The problem this site poses is one of mixed chemistry. The target surface is strongly acidic, with aspartates and glutamates spread across a helix and several loops, yet greasy residues sit among those charges. A binder must answer the negative charge without burying polar groups where oil is wanted, and must cover the greasy patches without giving up its charge pairs.

The target was an immunity 22 family protein from Cellulophaga lytica, and the sequence shown may be one domain of it. The binder was a nanobody, which meets its target mainly through three loops, CDR1, CDR2 and CDR3. Every verdict on binding below was read from a computed score of the modelled interface; the structures were modelled too, and nothing was measured.

Target sequence: MSNIHLWIGNVNSSENEYDEYFDQDDEICGFCIDTGEEEYDEDFIGAIPKYEKLLDVKDILEDTILSKEEYQKVISICEQKGLNKVNATFYYSDTELKPDIRKMYNGLHYIGLFKSEMA

Starting nanobody: QVQLQESGGGLVQAGGSLRLSCAASGNTLSTRFMGWYRQAPGKEREFVASISRRGSAKYADSVKGRFTISRDNAKNTVYLQMNSLKPEDTAVYYCAVAFHRLAFDYGRPNYWGQGTQVTVSS

This is the structural model for those sequences.
Amino acid sequence: MSNIHLWIGNVNSSENEYDEYFDQDDEICGFCIDTGEEEYDEDFIGAIPKYEKLLDVKDILEDTILSKEEYQKVISICEQKGLNKVNATFYYSDTELKPDIRKMYNGLHYIGLFKSEMA
Amino acid sequence: QVQLQESGGGLVQAGGSLRLSCAASGNTLSTRFMGWYRQAPGKEREFVASISRRGSAKYADSVKGRFTISRDNAKNTVYLQMNSLKPEDTAVYYCAVAFHRLAFDYGRPNYWGQGTQVTVSS
Repeated sequence: MSNIHLWIGNVNSSENEYDEYFDQDDEICGFCIDTGEEEYDEDFIGAIPKYEKLLDVKDILEDTILSKEEYQKVISICEQKGLNKVNATFYYSDTELKPDIRKMYNGLHYIGLFKSEMA
Repeated sequence: QVQLQESGGGLVQAGGSLRLSCAASGNTLSTRFMGWYRQAPGKEREFVASISRRGSAKYADSVKGRFTISRDNAKNTVYLQMNSLKPEDTAVYYCAVAFHRLAFDYGRPNYWGQGTQVTVSS
């Protein structure tokens, strides 16, 4: 799958609390609750640790596998949502998943489905 | 930010074994996927093995059945047990970590170690 769902935001949780959202050792994780799935495939998630300081959206995207051609589209969407300075992002490769654009996932906004640099 | 320190490389005769270790220091949340690449002289760096935080391992075809990757999450350390070594396994072995399995497996780890030399003589 070459496309990824992308979330971006500015969160106040601790680094450990942020990471625990993705932890499947307890049978159902925060991400699983939010998607309504029993599990997610750990091979297809990009669960980047939250940053200590706020970054420009362009800079946070450099740690993701988002295709460079999608950067301006993502930046524009973030601007429309008031997301200019951010400290967290994650992405997931699953074209069957239908994230709710009105719902917050681990405190992040769902941005959309975009091309990735990976096959 | 993560720092990776490899150890365990050296000279061994064909058919022998070596065990590589790589200790990660810094932010342990950055080591979701850990593993190994190698680079022989005049060749591109190639994937050897990766392992998830939960212990799910993947291997290059050239090492399956001979190499075993494992990790100790309490020590934030990844290991590569290399058995039945061949002269073709001679390379610098690099520890690496990534946030995403496919990024690791397709040559785009987020952090690299400095490498440890493995030399397999005939």

Residues were numbered sequentially along each chain as shown, not by an antibody scheme. In the starting model, binder CDR1 and CDR2 supplied most of the positive charge: Arg32 and Arg53 paired with target Asp19, Arg54 with Asp25, and Lys58 with Asp43. CDR3 mixed both chemistries. Its Phe99 lay against target Ile48 and Pro49 and its Leu102 against Phe44, while Arg101 paired with Asp43 and Arg108 with Glu117. Each design below was compared with the best one so far, called the reference. It is worth guessing each outcome before reading it.

The first design combined S30T in CDR1 with R108V in CDR3. Binder Ser30 had only grazed target Pro49, whereas Arg108 had formed a salt bridge with Glu117 and rested on Met118. Evaluated together, S30T and R108V gave a binder predicted to bind far more weakly than the reference, which stayed unchanged. No reliable placement emerged, so there were no new contacts to read. Valine cannot pair with a glutamate, and that may have contributed, but the two mutations were not separated.

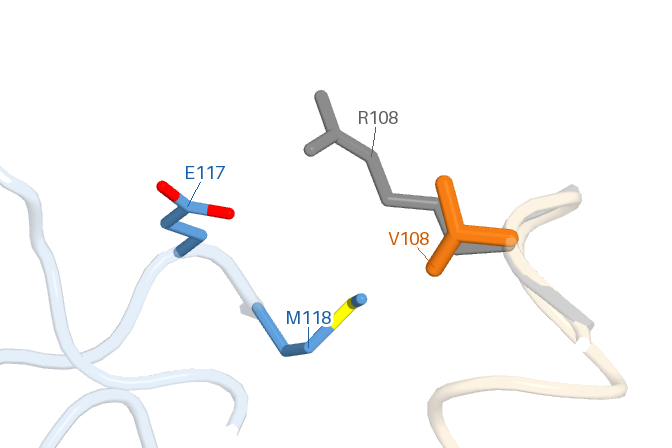
Close-up of R108V laid onto the earlier design's pose, with the old side chain in gray, the new one in orange, and target residues Glu117 and Met118 in blue. Only one of the repeated predictions is pictured each time, with dashes for its possible hydrogen bonds; a bond that most other predictions lack is treated as absent in the text.

Next came F99Y and H100S, neighbours in CDR3. Phe99 had covered target Ile48 and Pro49; His100 had touched Ile45, Gly46 and Tyr91. The modelled complex suggested that the pair, versus the reference, tightened binding to the target by a large margin, and this design became the new reference. Tyr99 kept both greasy contacts and added Asp63, Ser100 formed a hydrogen bond with Tyr91, and the unchanged Leu102 now reached Ile65. Tyrosine's mix of aromatic ring and polar hydroxyl probably suited a spot where greasy and acidic residues meet, though the gain belonged to the pair.

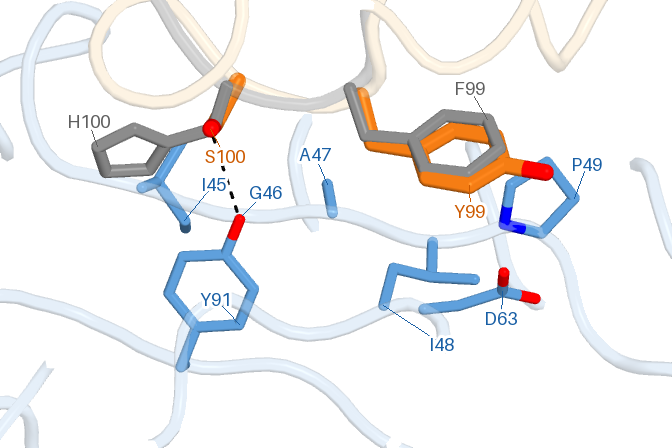
Close-up of F99Y and H100S, with target residues Ile45, Gly46, Ala47, Ile48, Pro49, Asp63 and Tyr91.

A103V followed, further along CDR3, where Ala103 had made only slight contact with target Ile65. A103V appeared to have essentially no effect on predicted binding, and the reference was kept. Val103 lightly touched Ile65 and Tyr91. Around it, Arg53 gained a salt bridge with Asp23, while Ser100 exchanged its contacts with Tyr91 for a hydrogen bond to the backbone of Ile45. The added bulk was small, which may be why little changed overall.

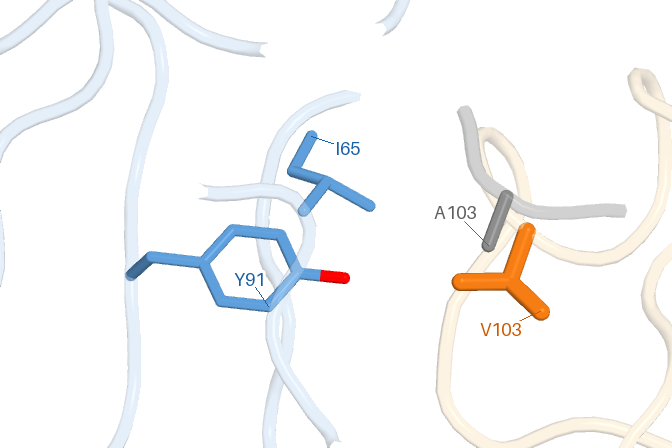
Close-up of A103V, with target residues Ile65 and Tyr91.

The next design returned to position 99 with Y99N, replacing the tyrosine that lay against target Ile48, Pro49 and Asp63. It was Y99N whose consequences were examined here: predicted binding worsened greatly, and the reference stood. The model settled on no dependable pose. Asparagine is small and polar and has no ring, so it probably could not cover the greasy pair.

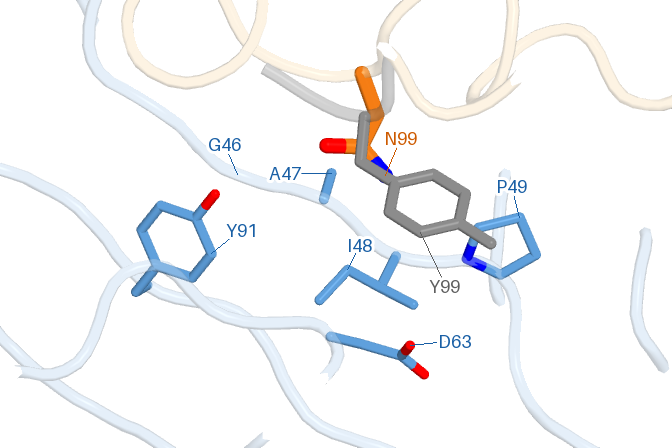
Close-up of Y99N, with target residues Gly46, Ala47, Ile48, Pro49, Asp63 and Tyr91.

L102R tested charge in the middle of CDR3, where Leu102 had nestled among target Phe44, Ile65 and Met118. With variant L102R on the binder, predicted affinity decreased relative to the reference, which was retained. Arg102 gained hydrogen bonds to Ser2, Ser93 and Ser116 and still touched Phe44 and Met118, but contact with Ile65 was gone. More hydrogen bonds did not mean a better score; placing a charge among greasy residues likely carried a cost.

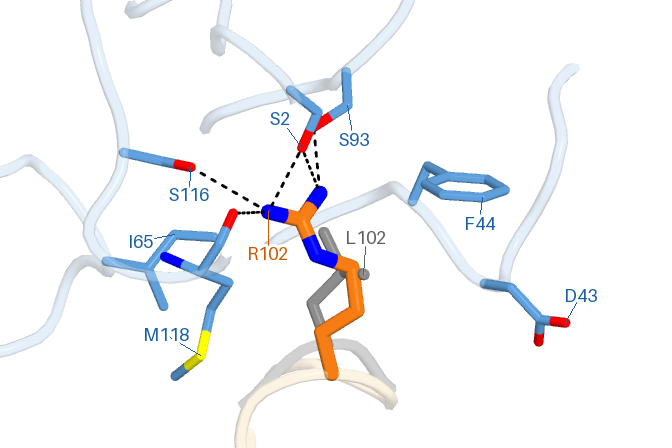
Close-up of L102R, with target residues Ser2, Asp43, Phe44, Ile65, Ser93, Ser116 and Met118.

R32F in CDR1 and K58N in CDR2 were then made together. Arg32 had paired with target Asp19 and touched Ala47; Lys58 had paired with Asp43. This binder was predicted to bind more weakly than the reference, which did not change. Phe32 found Ile45 and Ala47, while Asn58 held no lasting contact. Asn27 gained hydrogen bonds to Glu15 and Asp19, but Arg53 and Arg54 lost their salt bridges with Asp19 and Asp25. Removing two positive charges beside an acidic surface may explain the drop, without showing which mattered more.

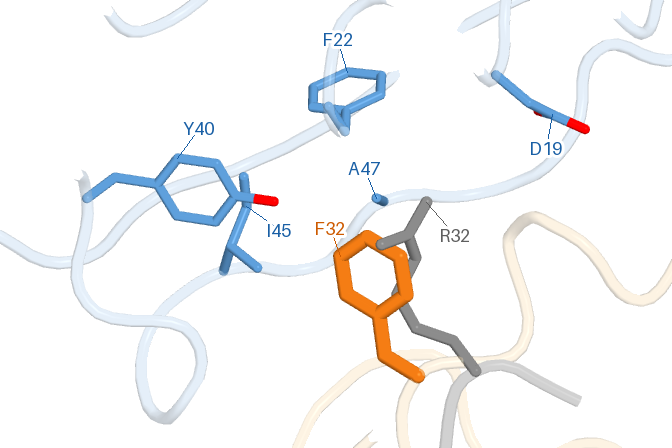
Close-up of R32F, with target residues Asp19, Phe22, Tyr40, Ile45 and Ala47.

Y106Q changed a CDR3 tyrosine that rested on target Met118. The modelled complex suggested that Y106Q, versus the reference, tightened binding, a plain improvement, so it became the new reference. Gln106 kept the contact with Met118 and added a hydrogen bond to the backbone of Ala119; Asn27 also regained one to Glu15. Glutamine's polar amide, able to hydrogen-bond beside the target's tail, was a likely source of the gain.

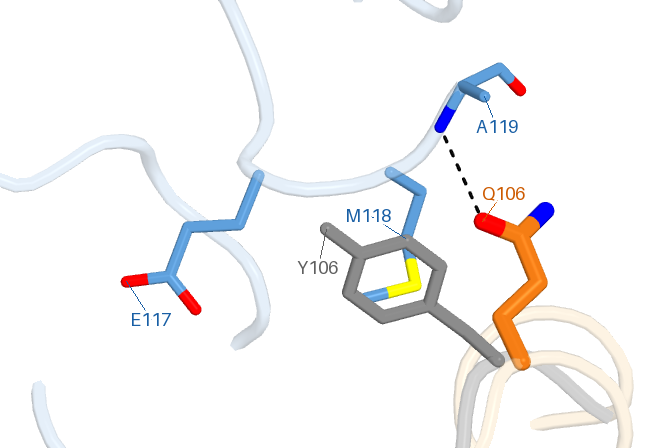
Close-up of Y106Q, with target residues Glu117, Met118 and Ala119.

S100D and L102P were introduced together in CDR3. Ser100 had hydrogen-bonded to target Tyr91, and Leu102 had filled the space by Phe44, Ile65 and Met118. The two mutations appeared to impair predicted binding severely, and the reference remained. No trustworthy pose was found. Proline restricts the backbone and aspartate adds negative charge to an already acidic neighbourhood; either could have done harm.

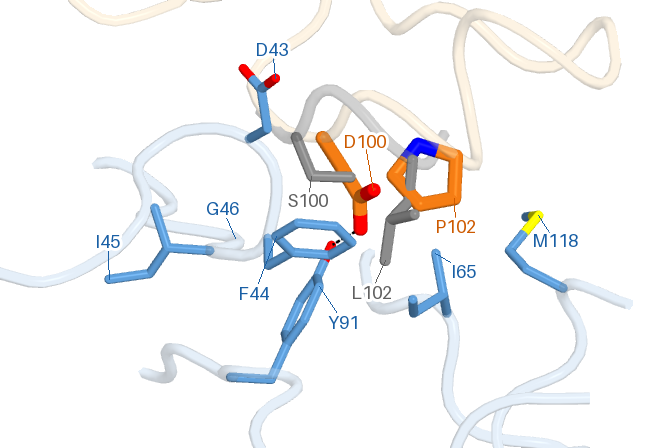
Close-up of S100D and L102P, with target residues Asp43, Phe44, Ile45, Gly46, Ile65, Tyr91 and Met118.

Y99M and R101N came as another CDR3 pair. Tyr99 had covered target Ile48, Pro49 and Asp63, and Arg101 had formed a salt bridge with Asp43. It was this pair whose consequences were followed next: predicted binding worsened greatly, leaving the reference in place. The whole pose shifted. Met99 touched Asp19, Ala47, Ile48 and Pro49, and Asn101 kept only a hydrogen bond to Asp43. Trading a full charge for a neutral amide probably weakened the hold on Asp43, but the change at 99 could equally have contributed.

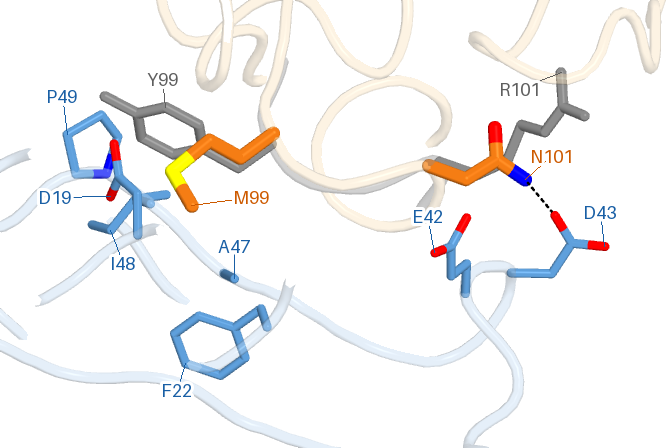
Close-up of Y99M and R101N, with the old binder laid onto the new pose and target residues Asp19, Phe22, Glu42, Asp43, Ala47, Ile48 and Pro49.

N27Y placed a large aromatic in CDR1, where Asn27 had hydrogen-bonded to target Glu15. With variant N27Y on the binder, predicted affinity decreased sharply relative to the reference, which was kept. The model offered no dependable placement. The likeliest reason was size: tyrosine is much bulkier than asparagine.

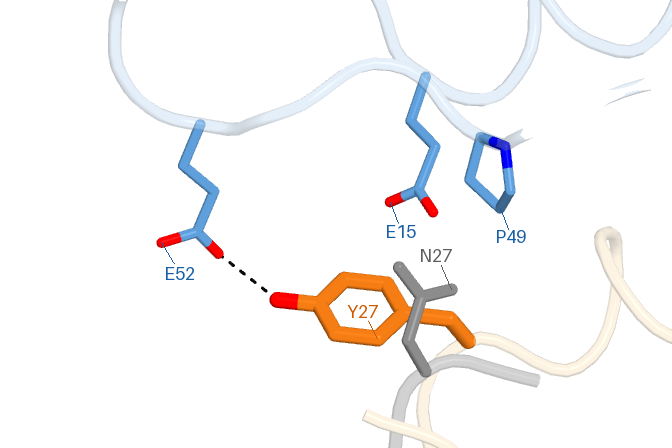
Close-up of N27Y, with target residues Glu15, Pro49 and Glu52.

F33Y added a single hydroxyl in CDR1, at a phenylalanine that only brushed target Glu42 and Asp43. This binder was predicted to bind more weakly than the reference, which held its place. Tyr33 did form a hydrogen bond to the backbone of Glu42, but Asn27 lost its own to Glu15. The new bond perhaps did not repay the cost of burying a polar group.

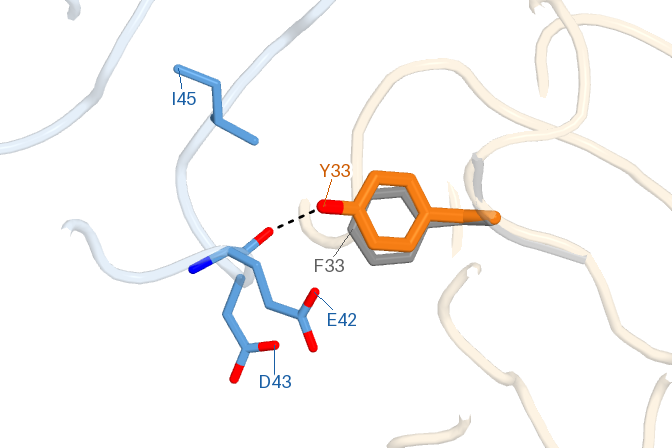
Close-up of F33Y, with target residues Glu42, Asp43 and Ile45.

S52K in CDR2 was paired with S100M in CDR3. Ser52 had hydrogen-bonded to target Glu42, and Ser100 to Tyr91. The modelled complex suggested that the pair, versus the reference, loosened binding drastically, and the reference was unchanged. No pose could be relied on. Lysine's charge should have suited Glu42, so bulk was the more plausible problem, since both new side chains are far larger than serine.

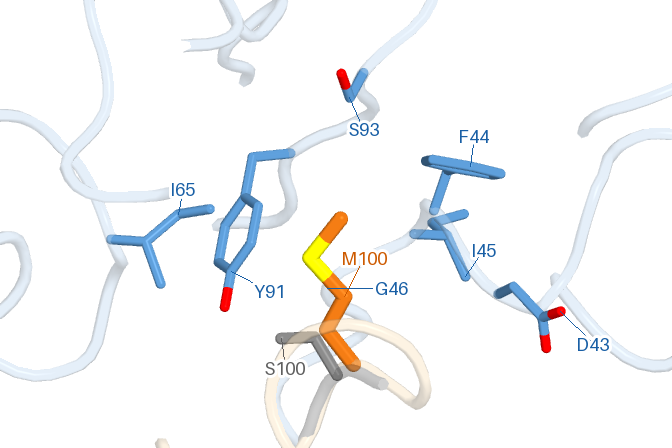
Close-up of S100M, with target residues Asp43, Phe44, Ile45, Gly46, Ile65, Tyr91 and Ser93.

F33T and Y99F were tried together, the first at the lightly placed CDR1 phenylalanine, the second removing only the hydroxyl of the tyrosine near target Ile48, Pro49 and Asp63. They appeared to impair predicted binding severely, so the reference stayed. Thr33 held no stable contact. Phe99 kept all three of its neighbours and even gained a backbone-to-backbone hydrogen bond with Ala47, but Leu29 lost Glu15 and Pro49, and Arg32 lost Ala47. The contacts at 99 did not explain so large a fall, and the two mutations could not be told apart.

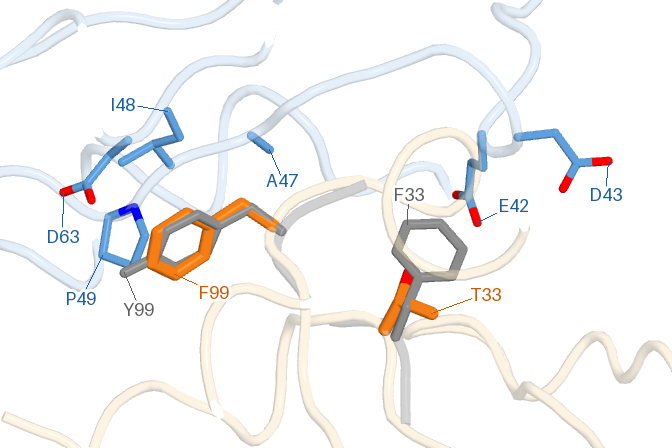
Close-up of F33T and Y99F, with target residues Glu42, Asp43, Ala47, Ile48, Pro49 and Asp63.

R101L isolated the CDR3 arginine that paired with target Asp43. It was R101L whose consequences were at issue: predicted binding worsened greatly, and the reference was retained. No reliable pose was produced. Leucine has comparable grease but no charge, so the lost pairing with Asp43 was the probable cause.

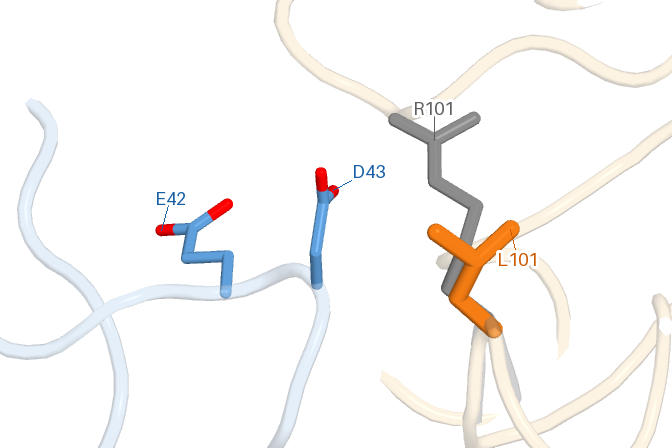
Close-up of R101L, with target residues Glu42 and Asp43.

Y99R put a long, positively charged side chain where Tyr99 had met target Ile48, Pro49 and Asp63. With variant Y99R on the binder, predicted affinity decreased sharply relative to the reference, which remained. Again no dependable pose appeared. Asp63 might have welcomed the charge, but Ile48 and Pro49 probably did not.

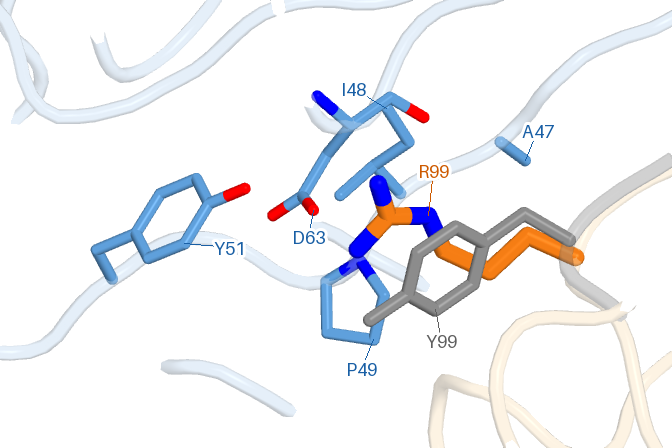
Close-up of Y99R laid onto the earlier design's pose, with target residues Ala47, Ile48, Pro49, Tyr51 and Asp63.

L29F in CDR1 was joined with R101K in CDR3. Leu29 had sat against target Glu15, Asp19 and Pro49; Arg101 had paired with Asp43. This binder was predicted to bind far more weakly than the reference, which was not replaced. Phe29 kept only Asp19, and Lys101 touched Asp43 without a modelled salt bridge. Arg32 and Arg53 found new acidic partners, but the hydrogen bonds of Asn27 to Glu15 and Ser52 to Glu42 disappeared. Lysine kept the charge, so charge alone was perhaps not enough at 101, unless L29F did the damage.

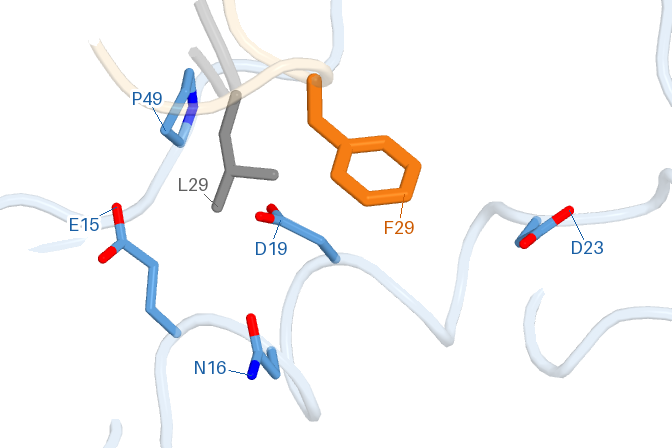
Close-up of L29F, with target residues Glu15, Asn16, Asp19, Asp23 and Pro49.

R32N in CDR1 was combined with N110I in CDR3. Arg32 had paired with target Asp19 and touched Ala47; Asn110 had lightly met Asp63. The modelled complex suggested that the pair, versus the reference, did not appreciably change binding, and the reference was kept. Asn32 only skimmed Ala47, and Ile110 still grazed Asp63. Arg53 and Arg54 lost their salt bridges with Asp19 and Asp25, while Leu29 gained Tyr18 and Phe22. Those new greasy contacts may have offset the lost charge pairs.

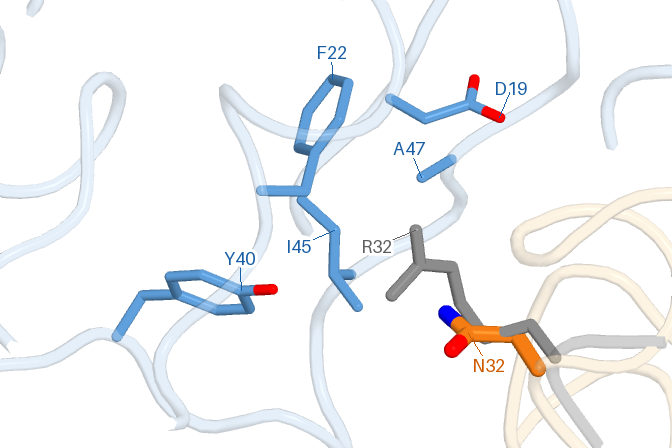
Close-up of R32N, with target residues Asp19, Phe22, Tyr40, Ile45 and Ala47.

The best design overall was therefore the one carrying F99Y, H100S and Y106Q, predicted to bind far more strongly than the starting nanobody.

Final nanobody: QVQLQESGGGLVQAGGSLRLSCAASGNTLSTRFMGWYRQAPGKEREFVASISRRGSAKYADSVKGRFTISRDNAKNTVYLQMNSLKPEDTAVYYCAVAYSRLAFDQGRPNYWGQGTQVTVSS

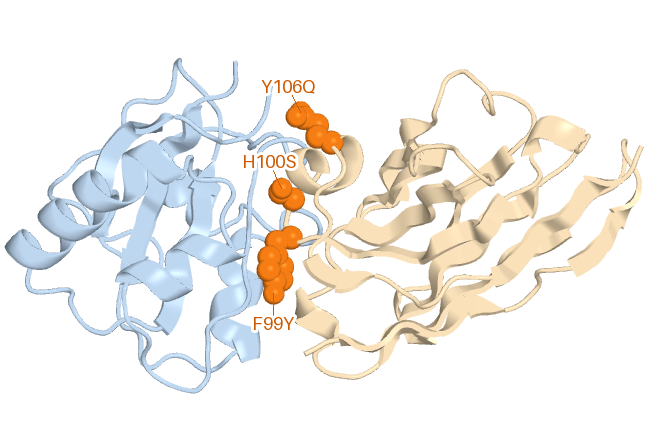
The whole final complex, with the target in pale blue, the binder in pale orange, and the side chains that differ from the start as orange spheres.

Taken together, the predictions favored a binder whose CDR3 carried the interface with a different chemistry at each position. Position 99 wanted tyrosine, to cover target Ile48 and Pro49 while reaching Asp63. Asparagine and arginine each failed there alone; methionine and phenylalanine failed only in company, so the case against them was weaker. Position 101 wanted arginine facing Asp43: leucine failed alone, and asparagine and lysine failed within pairs. Position 102 favored a greasy leucine among Phe44, Ile65 and Met118, since arginine scored worse despite its extra hydrogen bonds.

Small or polar side chains suited other places. Serine at 100 and glutamine at 106 were both part of the best design, although serine's share was never isolated from that of Tyr99. In CDR1, Asn27 facing Glu15 did not tolerate tyrosine, and Phe33 was better left without a hydroxyl, even though its contacts were slight. Arg108, opposite Glu117, looked worth keeping, but it was tested only alongside S30T.

Not every contact proved essential. Arg32 gave up its salt bridge in a pair that held level, and Ala103 accepted valine. Arg53 and Arg54 were never mutated, so their importance remained an inference from the models.

For this target, then, the predictions favored keeping positive charge opposite the acidic residues, above all at 101, and keeping charge out of the greasy patches. They also advised against bulk at tight polar spots, and against counting hydrogen bonds as if each one were a gain.